# Nanobody substitutions at a strand-and-loop surface of a bacterial adhesin domain

The surface covered by the binder was a patch of β-strands and an adjoining loop on a bacterial auto-transporter adhesin head GIN domain-containing protein. All structures were generated by modelling, and every effect on binding was a prediction from those models, not a measurement.

Target sequence: MKKSRHFGLVILICFLTVGMGNMGESGVIDIPEPEKNYTATLVDQTDVSIDLEKFSFEGRTYFIGKLGRAEISIDFGKIDSVLFILQNDHVKAKINLKDGKALEILIDKGKNCYGISSFGNVRIEVQDIKKITLHGCEKGQSLQNNADQ

Starting nanobody sequence: QVQLVESGGGLVQAGGSLKVSCAASGRTSDIYATAWFRQAPGKEREFVSGINRYGYTNYADSVKGRFTISRDNTKNTVSLQMDSLKPEDTAVYYCAAILFLLGPYDDPDEYDYWGQGTQVTVSS

The 124-residue nanobody was numbered sequentially, not by an antibody scheme. Each candidate was built from and compared with the reference, the best design up to that point. The first reference was the starting nanobody, for which no reliable binding pose emerged.

## Tyr32 to Trp

Binder Tyr32, in CDR1, had no assignable contacts and was enlarged to Trp. The candidate scored below the reference. Its placement was also uncertain, so no contact explained the drop.

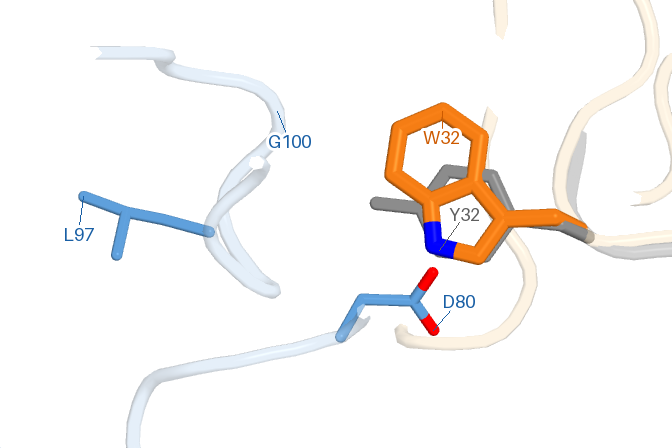
Tyr32 to Trp near target Asp80, Leu97 and Gly100, with the old binder laid onto the new pose (old side chain gray, new orange, target residues blue). Dashes in these pictures mark polar contacts in a single prediction; the text counts only contacts that most of the models share.

## Tyr54 to His

Binder Tyr54, in CDR2, likewise had no defined partners and became His. This candidate scored far above the reference and replaced it. The nanobody now held a clear pose, with His54 hydrogen-bonded to target Asp80 and lying against both Asp80 and Lys98. The smaller imidazole ring probably placed a donor near the carboxylate more easily than the long tyrosine could.

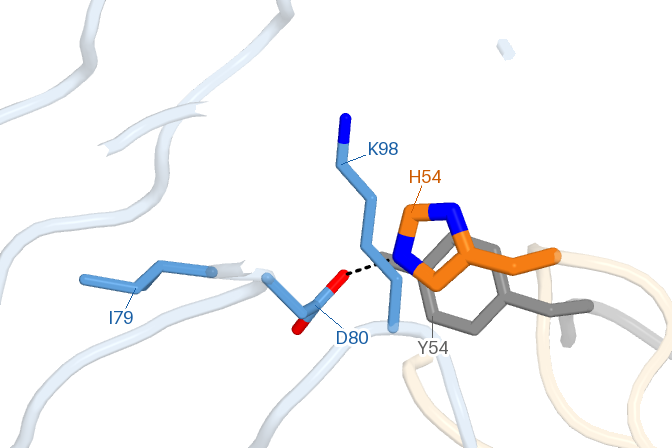
Tyr54 to His beside target Ile79, Asp80 and Lys98.

## Thr28 to Ala, Ser29 to Leu, Phe100 to Tyr and Leu101 to Ile

Binder Thr28 and Ser29, in CDR1, made no lasting contact. In CDR3, Phe100 rested on target Ser81, Val82, Leu83, Lys94 and Asn96, while the Leu101 backbone hydrogen-bonded to Asn96. With all four substituted, the candidate fell far below the reference and lost its defined pose. An added hydroxyl may have fitted poorly in the closely packed site of Phe100, but no substitution was isolated.

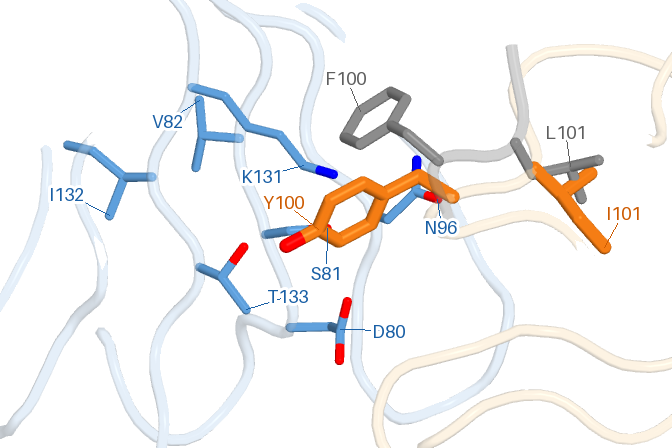
Phe100 to Tyr and Leu101 to Ile, laid onto the earlier pose, with target Asp80, Ser81, Val82, Asn96, Lys131, Ile132 and Thr133.

## Tyr32 to Trp, Asn52 to Gly, Phe100 to Tyr and Leu102 to Val

Binder Tyr32 lay against target Asp80 and Asn96 and hydrogen-bonded to the Leu97 backbone, and binder Asn52 bonded to the backbone of target Lys98. Phe100 covered the strands, and its neighbour Leu102 grazed target Leu83 and Lys94. The four substitutions scored far below the reference, leaving no dependable pose. Gly could not replace the Asn side chain and two contacting rings had grown, so several causes were plausible.

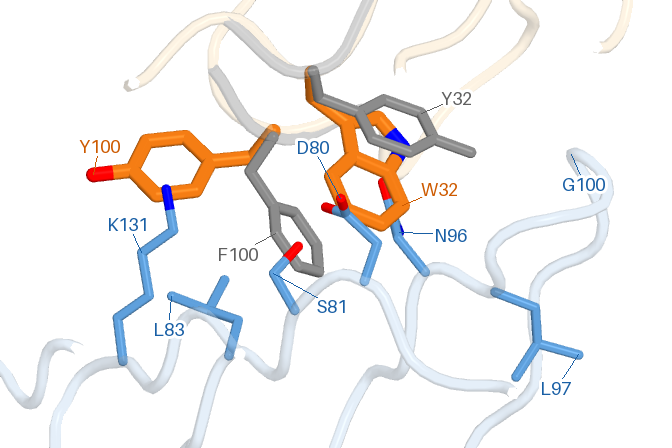
Phe100 to Tyr and Tyr32 to Trp, laid onto the earlier pose, with target Asp80, Ser81, Leu83, Asn96, Leu97, Gly100 and Lys131.

## Tyr32 to Phe

This substitution removed only the hydroxyl of binder Tyr32, which bonded to the backbone of target Leu97. The candidate scored below the reference. Phe32 still sat against target Asp80 and Asn96, and binder Leu102 settled onto target Leu83 and Lys94. That extra packing apparently did not repay the lost hydrogen bond in this background.

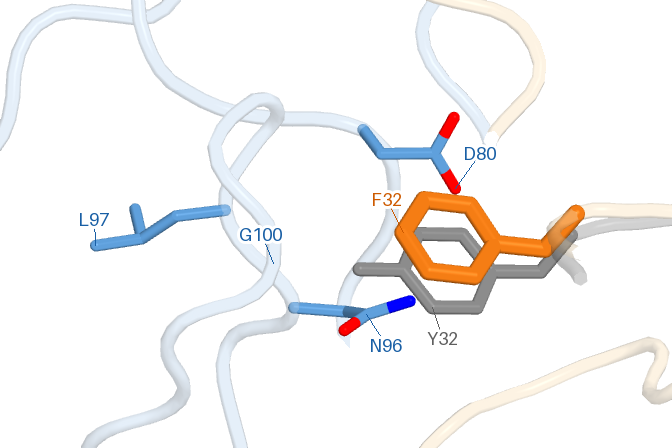
Tyr32 to Phe with target Asp80, Asn96, Leu97 and Gly100.

## Tyr32 to Leu and Asp106 to Ala

Binder Tyr32, touching target Asp80, Asn96 and Leu97, became Leu, and Asp106, a CDR3 residue with no stable contact, became Ala. The pair came in below the reference. Leu32 reached only target Asp80, and Ala106 found no partner. Loss of the flat ring and its hydroxyl was the likelier cause.

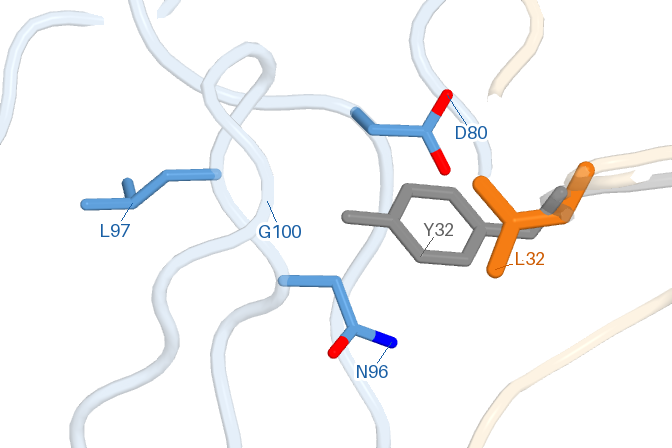
Tyr32 to Leu with target Asp80, Asn96, Leu97 and Gly100.

## Leu99 to Asp and Leu101 to Ile

In the binder's CDR3, Leu99 brushed target Lys131, and Leu101 bonded through its backbone to target Asn96. Substituting both raised the candidate above the reference, and it was carried forward. The contacts were unchanged and did not explain the gain. A carboxylate near Lys131 may have been electrostatically favorable, although no salt bridge appeared.

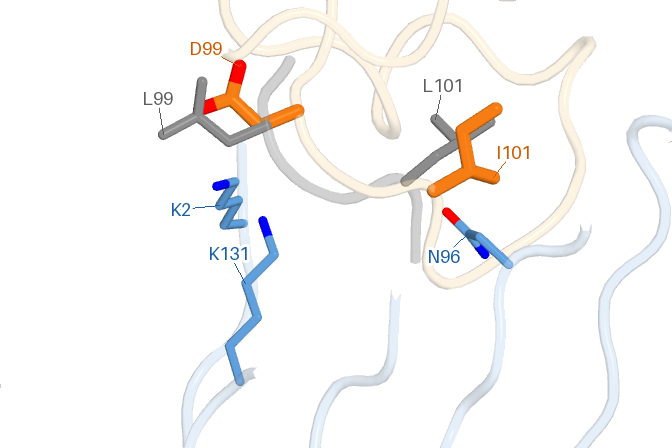
Leu101 to Ile and Leu99 to Asp with target Lys2, Asn96 and Lys131.

## His54 to Tyr and Asp99 to Leu

Two binder residues reverted: His54, which engaged target Asp80 and Lys98, and Asp99, at the edge of target Lys131. The candidate scored far below the reference and could not be placed with confidence. Because His54 had supported a clear pose alongside Leu99 earlier, its removal was probably the main cause.

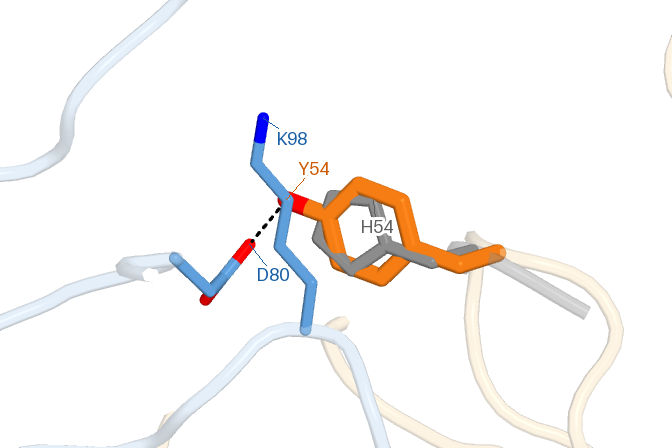
His54 to Tyr with target Asp80 and Lys98.

## Asp109 to Tyr

Binder Asp109, in CDR3, had no persistent partner on the target and became Tyr. The candidate scored level with the reference, which was retained. Tyr109 also stayed clear of the target, consistent with a position outside the interface.

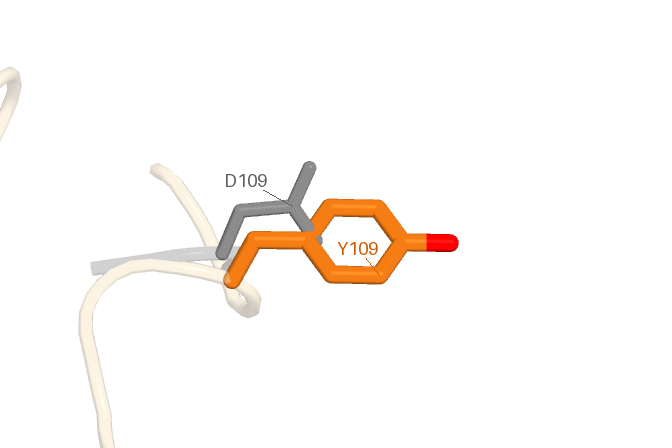
Asp109 to Tyr, with no target residue close enough to draw.

## Tyr32 to Phe and Ile101 to Leu

Binder Tyr32 contacted target Asp80, Asn96 and Leu97, and the Ile101 backbone bonded to target Asn96. Their joint substitution scored below the reference. Phe32 kept the packing but not the bond to Leu97, and Leu101 only skimmed Asn96. The two missing hydrogen bonds could account for the decline, although Leu101 had formed its bond in an earlier design.

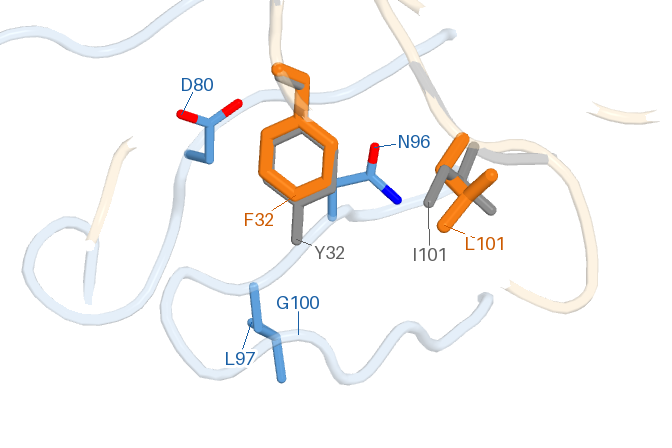
Tyr32 to Phe and Ile101 to Leu with target Asp80, Asn96, Leu97 and Gly100.

## Tyr32 to Leu, Asn52 to Asp, Arg53 to Asn and His54 to Glu

Three of these binder residues converged on target Asp80: Tyr32 by packing, Arg53 by a salt bridge and His54 by a hydrogen bond. Asn52 held the backbone of target Lys98. The candidate dropped far below the reference, and its pose became uncertain. Removing a positive charge and adding two negative ones probably made CDR2 repel Asp80, though the individual effects were not separated.

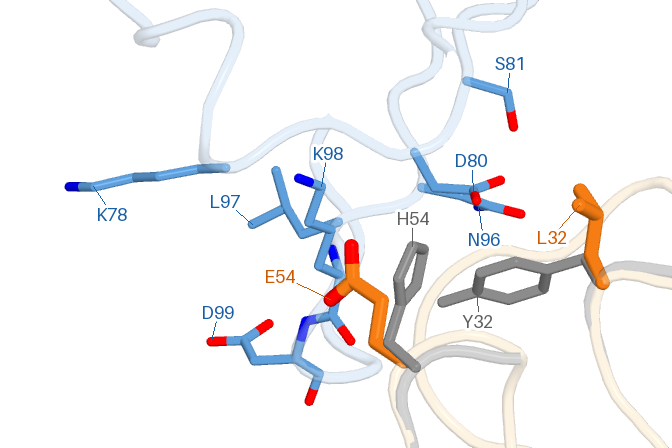
Tyr32 to Leu and His54 to Glu, laid onto the earlier pose, with target Lys78, Asp80, Ser81, Asn96, Leu97, Lys98 and Asp99.

## Tyr32 to Phe, Ala33 to Ile, Ile101 to Leu and Asp109 to Ser

Binder Tyr32 touched target Asp80, Asn96 and Leu97, and Ile101 bonded to Asn96, whereas Ala33 and Asp109 had no regular contacts. This candidate scored above the reference and succeeded it. Phe32 packed against Asp80 and Asn96, and the Leu101 backbone kept the hydrogen bond.

Since Phe32 and Leu101 had lowered the score as a pair, the gain depended on Ile33, Ser109 or both. Neither engaged the target, which suggested an indirect effect, perhaps on loop shape.

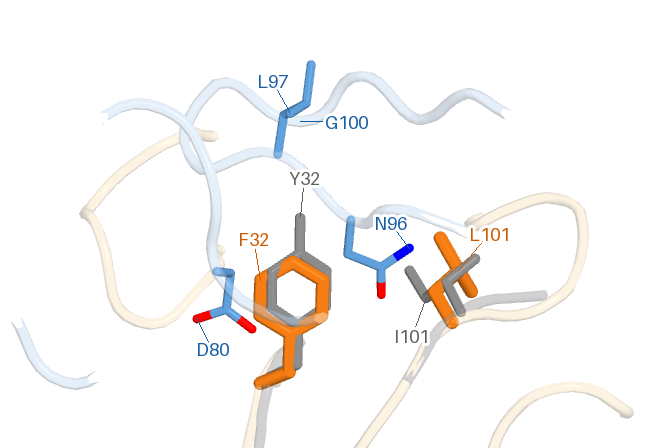
Tyr32 to Phe and Ile101 to Leu with target Asp80, Asn96, Leu97 and Gly100.

## Phe32 to Ala, Ile33 to Val, Ile98 to Leu and Asp99 to Glu

Binder Phe32 lay on target Asp80 and Asn96, and binder Asp99 lightly touched target Lys131. Ile33 and Ile98 made no steady contact. Together the substitutions scored below the reference. Ala32 scarcely reached Asp80, while binder Arg53 gained packing there and the Glu99 backbone bonded to target Lys131. Losing the ring probably outweighed these additions.

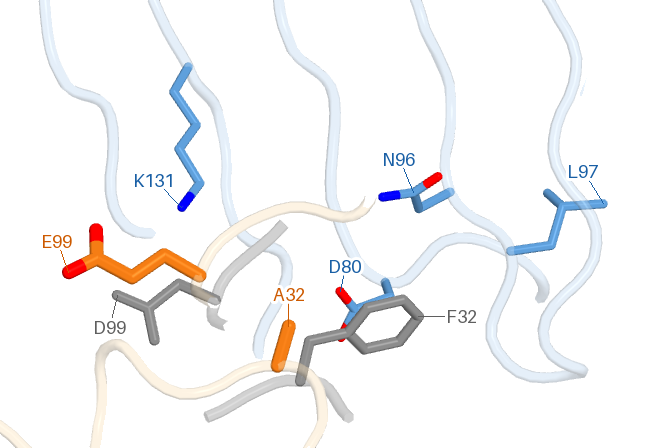
Phe32 to Ala and Asp99 to Glu with target Asp80, Asn96, Leu97 and Lys131.

## Pro104 to Asp and Tyr105 to Val

Neither of these binder CDR3 residues had a lasting hold on the target. The score was essentially that of the reference, which stayed in place. The new side chains made no stable contact either, suggesting that this stretch contributed little to the interface.

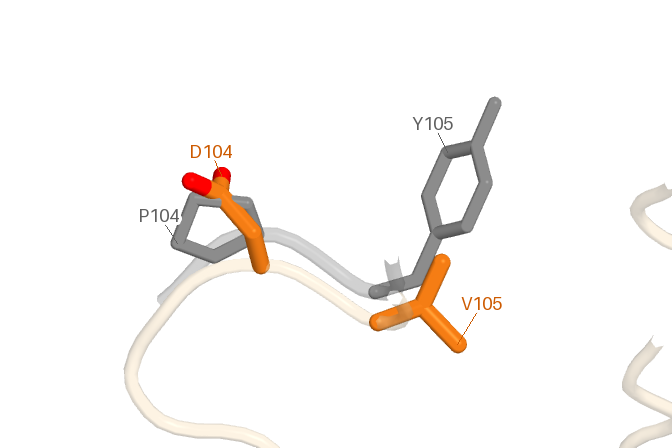
Pro104 to Asp and Tyr105 to Val, with no target residue near enough to draw.

## Phe32 to Tyr and Phe100 to Leu

Binder Phe32 rested on target Asp80 and Asn96, and Phe100 spanned target Ser81, Val82, Leu83, Lys94, Asn96 and Lys131. The double substitution scored far below the reference and gave no trustworthy pose. Tyr32 had been accommodated earlier, so the likelier cause was that Leu100 could not cover the strands as the ring had. Tyr32 had not, however, been tested alone beside Ile33.

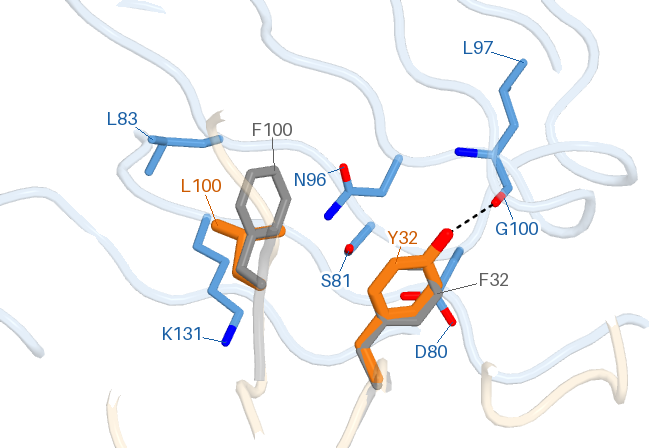
Phe100 to Leu and Phe32 to Tyr, laid onto the earlier pose, with target Asp80, Ser81, Leu83, Asn96, Leu97, Gly100 and Lys131.

## Pro104 to Asp

Binder Pro104, which had no steady partner, was substituted alone. The candidate scored on a par with the reference and was not adopted. Asp104 remained away from the target, and neither the added charge nor the freer backbone appeared to matter.

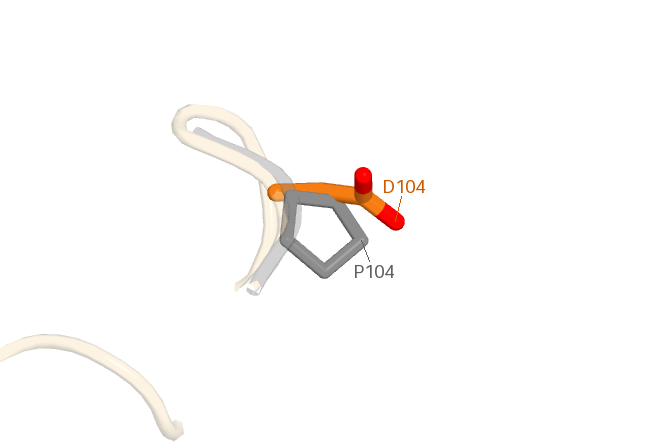
Pro104 to Asp, with no target residue within drawing range.

## The final design

The best design carried Tyr32 to Phe, Ala33 to Ile, Tyr54 to His, Leu99 to Asp and Asp109 to Ser. It scored far above the starting nanobody, and its interface was predicted with confidence.

Final sequence: QVQLVESGGGLVQAGGSLKVSCAASGRTSDIFITAWFRQAPGKEREFVSGINRHGYTNYADSVKGRFTISRDNTKNTVSLQMDSLKPEDTAVYYCAAIDFLLGPYDDPSEYDYWGQGTQVTVSS

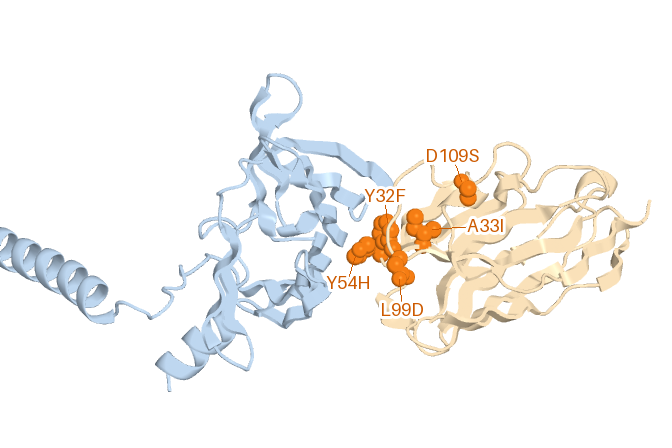
The final complex, with the target pale blue, the binder pale orange and the side chains that differ from the start as orange spheres.

## What the predictions favored at this surface

The predictions favored positive charge and hydrogen-bond donors around target Asp80, supplied by binder Arg53 and His54. Along the target loop, binder Asn52 bonded to the Lys98 backbone, and Tyr56 lay on target Asp99 and Gly100. On the strands, the models favored Phe at binder position 100, with the backbone of Leu or Ile at 101 bonding to target Asn96. Binder position 32 suited Tyr or Phe, depending on the rest of the sequence, and Asp at 99 may have helped near target Lys131.

The features to avoid were Tyr at binder position 54, an acidic CDR2, and Trp, Leu or Ala at 32. Tyr or Leu at 100 also appeared only in much poorer candidates. Apart from the comparisons at 54 and Trp32, these warnings rested on combined substitutions. Binder positions 104, 105 and 109 tolerated the changes tried there.